# Mutating a nanobody against RsfS

The target is the ribosomal silencing factor RsfS from Gammaproteobacteria.

Target sequence: MKKDSGKLKKLIIKILDDLKIEEIVALDVKPLTSITDFMIIGTGRSSRHIQSAAEKLIDEARKQGYRHLTLESDKGLGWTLVDFNDAIVHLMLPEARQLYALEKLWGTEKK

Starting nanobody, numbered sequentially along the chain: EVQLVESGGGLVQPGGSLRLSCTASGMIAFFKAMGWYRQAPGNQRELAATISYLGITNYADSVKGRFTISRDKNTVYLQMNSLKPEDTAVYYCHLEKYARGGGTVDYWGQGTQVTVSS

Modelled complex:
Amino acid sequence: MKKDSGKLKKLIIKILDDLKIEEIVALDVKPLTSITDFMIIGTGRSSRHIQSAAEKLIDEARKQGYRHLTLESDKGLGWTLVDFNDAIVHLMLPEARQLYALEKLWGTEKK
Amino acid sequence: EVQLVESGGGLVQPGGSLRLSCTASGMIAFFKAMGWYRQAPGNQRELAATISYLGITNYADSVKGRFTISRDKNTVYLQMNSLKPEDTAVYYCHLEKYARGGGTVDYWGQGTQVTVSS
Repeated sequence: MKKDSGKLKKLIIKILDDLKIEEIVALDVKPLTSITDFMIIGTGRSSRHIQSAAEKLIDEARKQGYRHLTLESDKGLGWTLVDFNDAIVHLMLPEARQLYALEKLWGTEKK
Repeated sequence: EVQLVESGGGLVQPGGSLRLSCTASGMIAFFKAMGWYRQAPGNQRELAATISYLGITNYADSVKGRFTISRDKNTVYLQMNSLKPEDTAVYYCHLEKYARGGGTVDYWGQGTQVTVSS
């Protein structure tokens, strides 16, 4: 159901946890923006882990009726993104996550 | 390499409206903000409006209430209402993209002329 982004968020978190993505944080950005409902951020161990996890996330979400819009990767940034429209998933290497500090930035923009 | 493709400028009478658009080709994500700057003859380039990746907007005092910035993925729009002769300028699309090793790098469009004259 396209209106219940909460189900998508929970599904993504479970899949990422199963894929051993660590430190998973979901930010409700509905008060801030209409671009998406949730930003979900997680840490992978390597570029290969992040890429594999993104691909498997897409496959598992599709089996549950959720199609992604885009998959974007930038190895130089250590950052891979999957856009599901109602949620955007950010998979990052530990260094990238600390350097760009998205959850700090985006958490404080609301306030 | 990111390219910014702008459109929507032109000539309009005072009180009129224009809508600018700018698409960041070759880039879909990993940016901090997009926006519009403007430069009138003899002046420095100045901020008109910005919109963050999350859609948080910021406006120069001179355009607040008349201009509205919005974004749909990698395309940014500037709706300009109640235009005044003082809004005459070249309007440049701007992209603030995350850079390797931290910080950001700036990309600029070619500029589009907006002329407000009776």

Every structure and binding change described here is a computational prediction rather than an experimental observation.

## Round 1: I56->V and G101->R

What do I56->V and G101->R do to the starting design, our template? Predicted affinity falls. The binder's I56, in CDR2, rests against target L32 and E109, while its G101, in CDR3, grazes target L99 and Y100. Valine trims the first contact and arginine adds bulk and charge at the second, but the variant cannot be placed reliably, so the cause stays open.

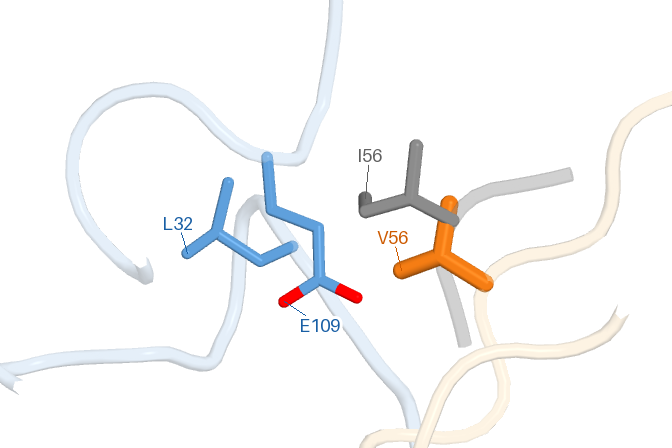
I56->V beside target L32 and E109, with the old side chain gray, the new one orange and target residues blue. These views use one predicted model apiece and draw its polar contacts as dashes; only those that persist from model to model count as bonds in the text.

## Round 2: L54->I and I56->S

How does CDR2 take L54->I with I56->S? The variant is predicted to bind more weakly. Binder L54 lies against target M39 and W106, and its backbone hydrogen-bonds to target T33. No dependable complex emerges, though isoleucine's earlier branch may fit this hydrophobic patch poorly, and serine gives up most of the nonpolar surface at 56.

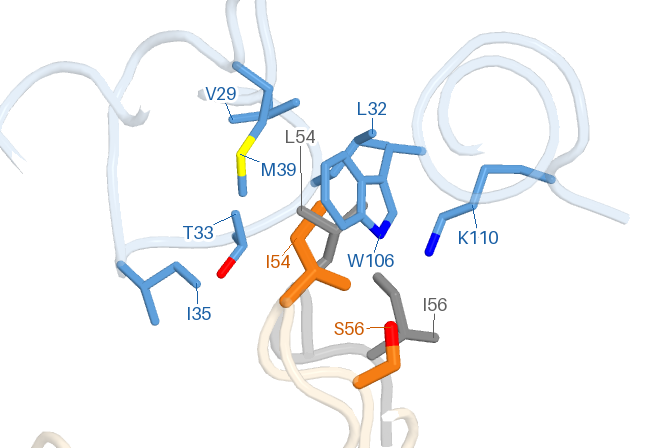
L54->I and I56->S among target L32, T33, M39 and W106.

## Round 3: F30->H and I56->V

What about F30->H with I56->V? Predicted binding is reduced. In CDR1, F30 sits against target L77, W79 and L81 and the strand from E72 to D74. Histidine's smaller, more polar ring probably suits those hydrophobic side chains less well, but the new placement is uncertain and valine may contribute.

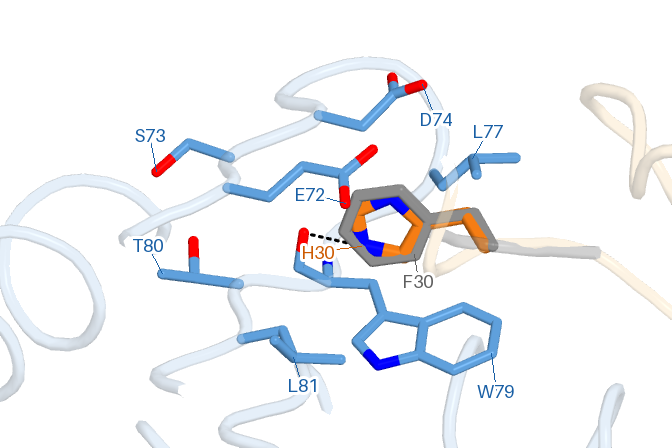
F30->H near target E72 to D74, L77, W79 and L81.

## Round 4: L54->F and G102->A

Where do L54->F and G102->A lead? Predicted affinity falls sharply. A rigid phenyl ring may crowd the space that leucine occupies by target M39 and W106, while alanine adds only a methyl group near target L99 and Y100. Without a trustworthy structure, crowding remains a guess.

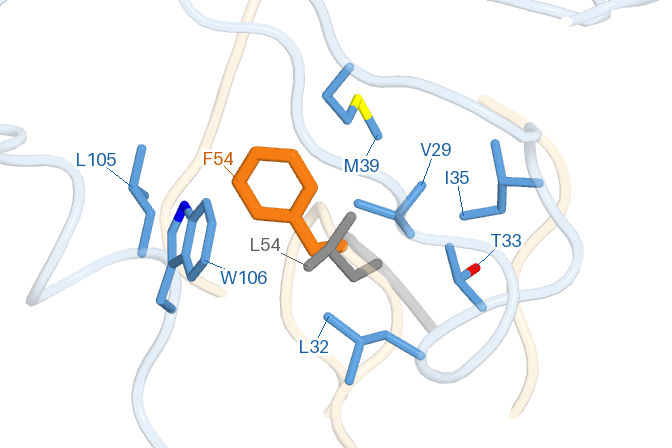
L54->F with target T33, I35, M39 and W106.

## Round 5: I28->L and G102->T

Do I28->L and G102->T make a difference? Yes, the design is predicted to bind worse. Both positions are peripheral: binder I28 brushes target E72, and binder G102 brushes target L99 and Y100. These faint contacts do not explain the loss, and the variant's position is unresolved.

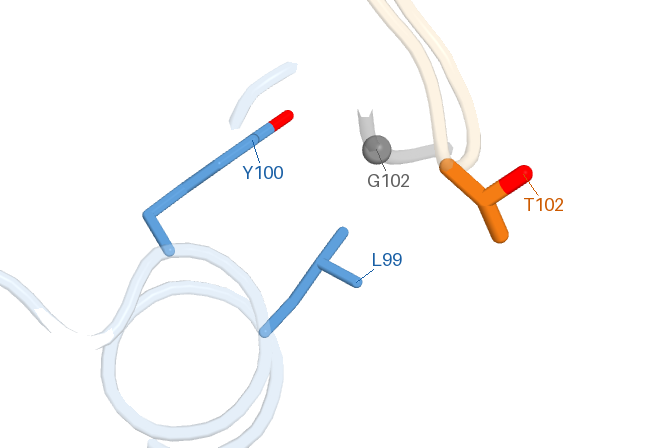
G102->T next to target L99 and Y100.

## Round 6: I28->G and R100->S

What happens with I28->G and R100->S? Predicted affinity rises greatly, and both mutations enter the template. Binder R100 leaned on target G76, whereas the short serine hydrogen-bonds to that residue's backbone. Glycine 28 still only skims target E72, but its neighbor A29 gains a backbone hydrogen bond to E72, perhaps because glycine lets the loop adjust.

Either mutation could drive the gain. It comes even though binder K97 loses its salt bridge to target D74 and binder L54 loses its packing against target M39.

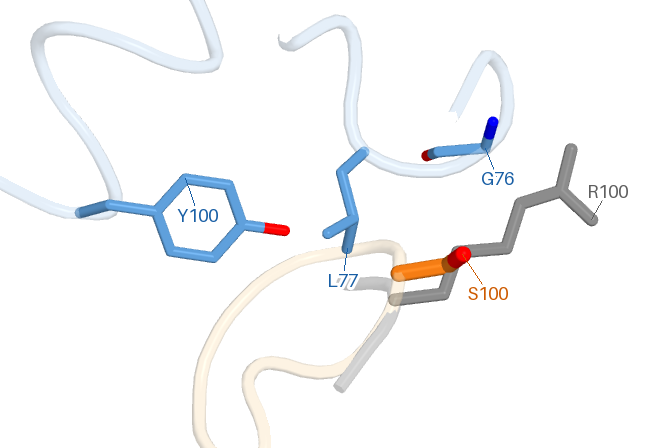
R100->S beside target G76, L77 and Y100.

## Round 7: S100->A and G102->V

How does the new template respond to S100->A and G102->V? It is predicted to bind more tightly, and both mutations are kept. Alanine gives up serine's hydrogen bond and lightly touches target G76, L77 and Y100, while valine just reaches target L99. Hydrogen bonds from binder A29 to target E72 and binder S52 to target E109 also disappear, as does binder I56's contact with target K111.

Small nonpolar groups may suit this leucine-lined edge, but the contacts alone do not account for the gain.

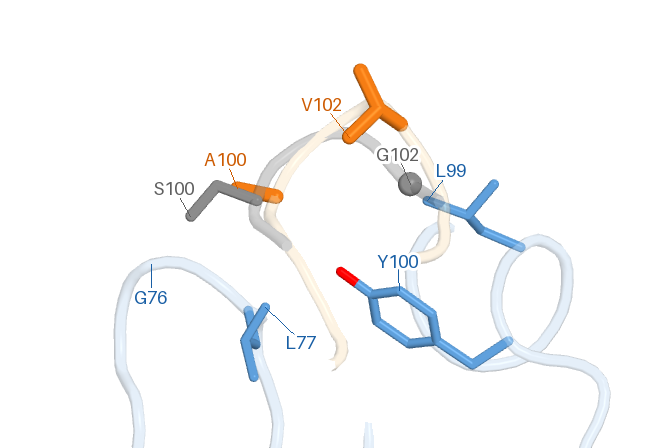
S100->A and G102->V with target G76, L77, L99 and Y100.

## Round 8: F30->V and G103->M

What comes of F30->V plus G103->M? Predicted binding is greatly reduced. Valine is probably too short to cover target L77, W79 and L81 as phenylalanine does. Methionine also adds a long side chain where glycine hardly met target L99 and Y100. The model settles on no clear arrangement.

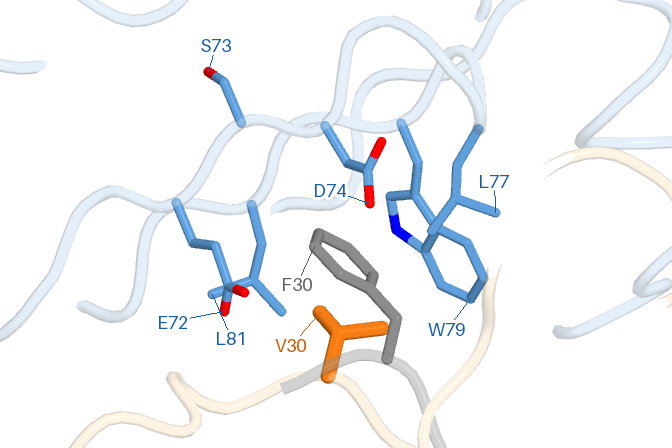
F30->V facing target E72 to D74, L77, W79 and L81.

## Round 9: Y98->W and A100->G

How do Y98->W and A100->G fare in CDR3? The variant is predicted to bind far more weakly. Tryptophan keeps tyrosine's contacts with target W79 and Y100 and adds target L102 and L105. Glycine retains alanine's light contacts, and binder L54 regains target M39.

Broader contact evidently need not mean better predicted binding. The larger ring may be strained, or glycine may loosen the loop, but the contacts show neither.

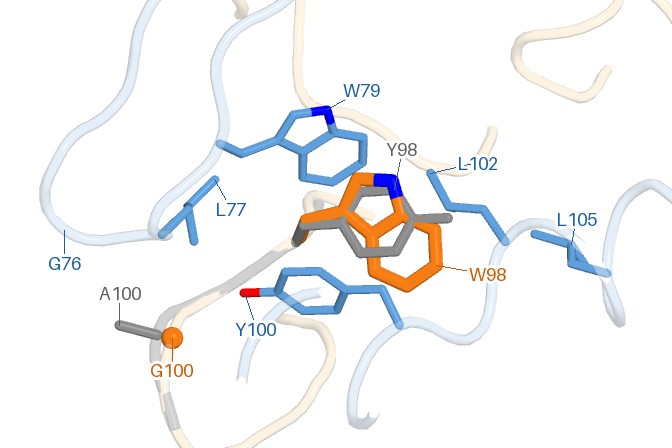
Y98->W and A100->G among target G76, L77, W79, Y100, L102 and L105.

## Round 10: F30->Y and G103->Q

What is the effect of F30->Y with G103->Q? Predicted affinity falls steeply. Tyrosine adds only a hydroxyl, but burying it by target L77, W79 and L81 could be costly without a hydrogen-bond partner. Glutamine could separately disturb CDR3 near target L99 and Y100. The modelled complex is too uncertain to tell.

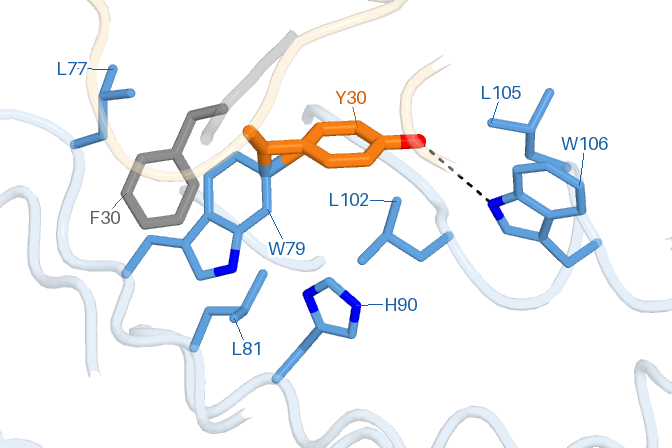
F30->Y with target L77, W79, L81, H90 and W106.

## Round 11: L54->K and G103->M

And L54->K together with G103->M? This design is predicted to bind much worse. The template's L54 nestles against target T33 and W106, keeping its backbone bond to T33. Lysine would bring a charge into largely nonpolar surroundings, a plausible penalty, although methionine may also matter and no reliable placement is found.

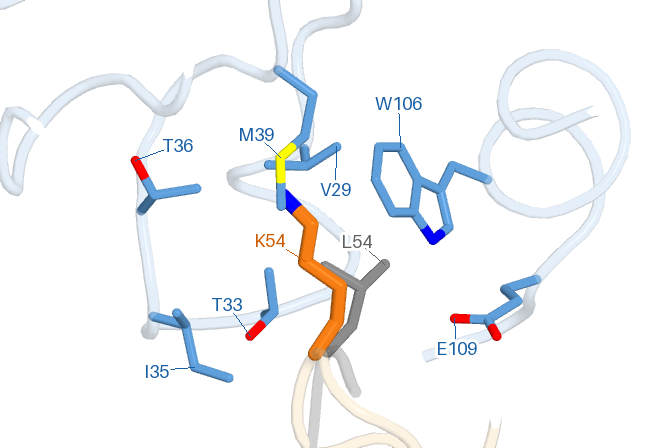
L54->K, laid onto the template's pose, near target T33, M39, W106 and E109.

## Round 12: F30->A and I56->L

What follows from F30->A and I56->L? Predicted binding is strongly reduced. Alanine removes the ring that covered the patch around target W79, and leucine reshapes a side chain that now lies against target E109 and K110. Losing the ring seems the likelier cause, but there is no convincing structure to check.

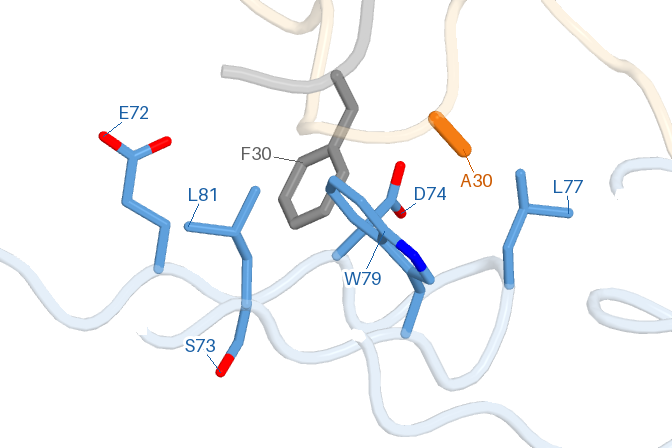
F30->A opposite target E72 to D74, L77, W79 and L81.

## Round 13: Y98->R and V102->L

How does CDR3 handle Y98->R and V102->L? Predicted affinity falls a long way. Binder Y98 meets two target aromatics, W79 and Y100, and a flexible, charged arginine may be a poor substitute for its ring. Leucine enlarges a side chain that scarcely reached target L99. Where either new residue would settle is unclear.

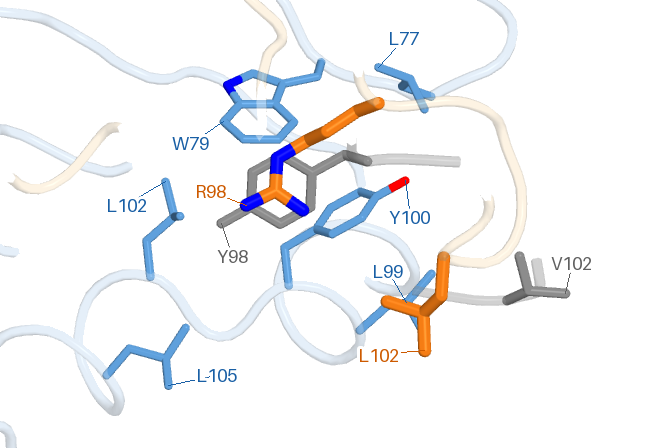
Y98->R and V102->L near target W79, L99, Y100 and L105.

## Round 14: K32->V and G101->V

What do two valines, K32->V and G101->V, bring? The nanobody is predicted to bind more weakly. In CDR1, K32 lies against target L105, whereas the shorter valine makes no lasting target contact. At 101, glycine's glancing contact with target L99 and Y100 narrows to L99. Target M39 also trades binder Y53 for L54. Lysine's reach may matter, though this pair cannot isolate it.

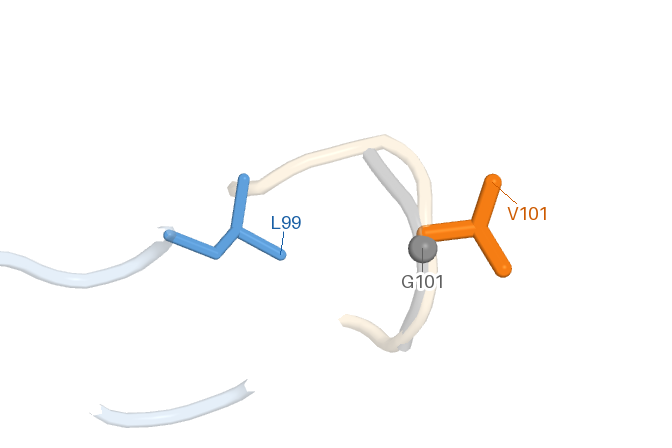
G101->V beside target L99.

## Round 15: F30->N and Y98->W

What if F30->N accompanies Y98->W? Predicted binding is heavily reduced. Both original rings contact target W79, so the pair alters two of that residue's partners at once. Small, polar asparagine seems ill suited to the hydrophobic patch, and tryptophan already featured in a large loss. The variant's geometry remains doubtful.

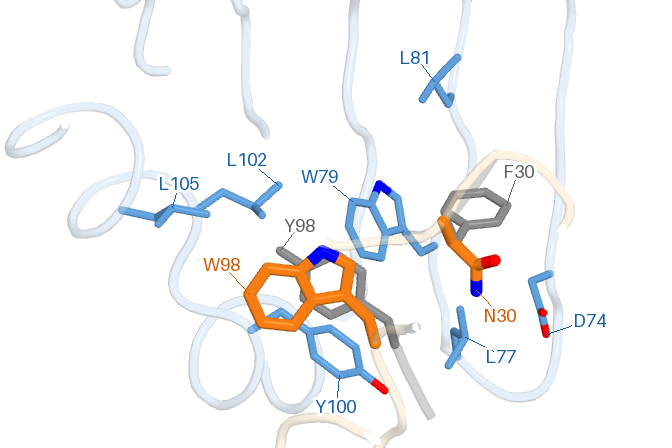
F30->N and Y98->W, laid onto the template's pose, around target L77, W79, L81 and Y100.

## Round 16: F30->L and G103->W

How do F30->L and G103->W play out? The design is predicted to bind far worse. Leucine holds on to target L77, W79 and L81 but loses E72 to D74. Tryptophan turns glycine's faint contact with target L99 and Y100 into packing, and binder A100 settles against target G76. Hydrophobicity alone may be insufficient at 30, or the loop may need glycine at 103.

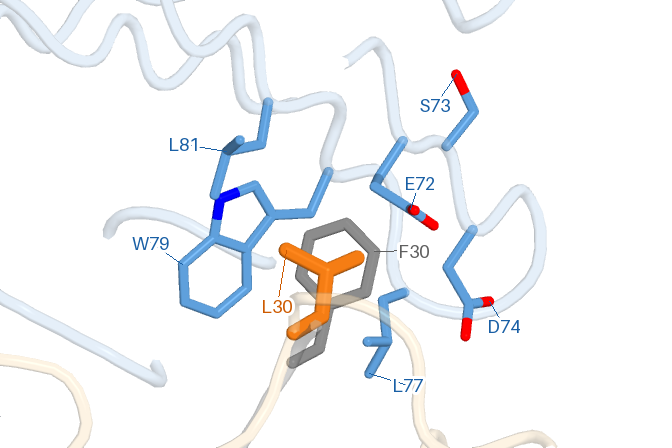
F30->L with target E72 to D74, L77, W79 and L81.

## The resulting design: I28->G, R100->A and G102->V

The best design is the template from round 7. It is predicted to bind far more tightly than the starting nanobody, with moderate confidence in its modelled interface.

Final sequence: EVQLVESGGGLVQPGGSLRLSCTASGMGAFFKAMGWYRQAPGNQRELAATISYLGITNYADSVKGRFTISRDKNTVYLQMNSLKPEDTAVYYCHLEKYAAGVGTVDYWGQGTQVTVSS

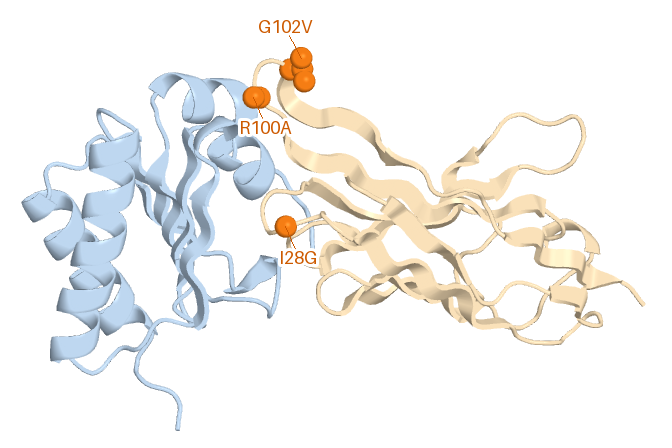
The whole final complex, with the target pale blue, the binder pale orange and side chains that differ from the start as orange spheres.

## What RsfS wants from a binder

The predictions favor a closely fitted aromatic and hydrophobic core. That means phenylalanine at binder position 30 for target L77, W79, L81 and the adjoining strand, tyrosine at 98 for target W79 and Y100, and leucine at 54 for target T33 and W106. Every variant replacing one of these has lower predicted affinity, though each also carries a second mutation.

Around that core, binder Y53 meets target M39 and W106, I56 meets target E109 and K110, and K32 reaches target L105. The backbones of binder L54 and A99 hydrogen-bond to target T33 and Y100, respectively.

At the rim, the predictions favor compact residues in combination: glycine at 28, alanine at 100 and valine at 102, with glycines retained at 101 and 103. They argue against resizing the core side chains or making them more polar, and against treating extra contacts or hydrogen bonds as a gain in themselves.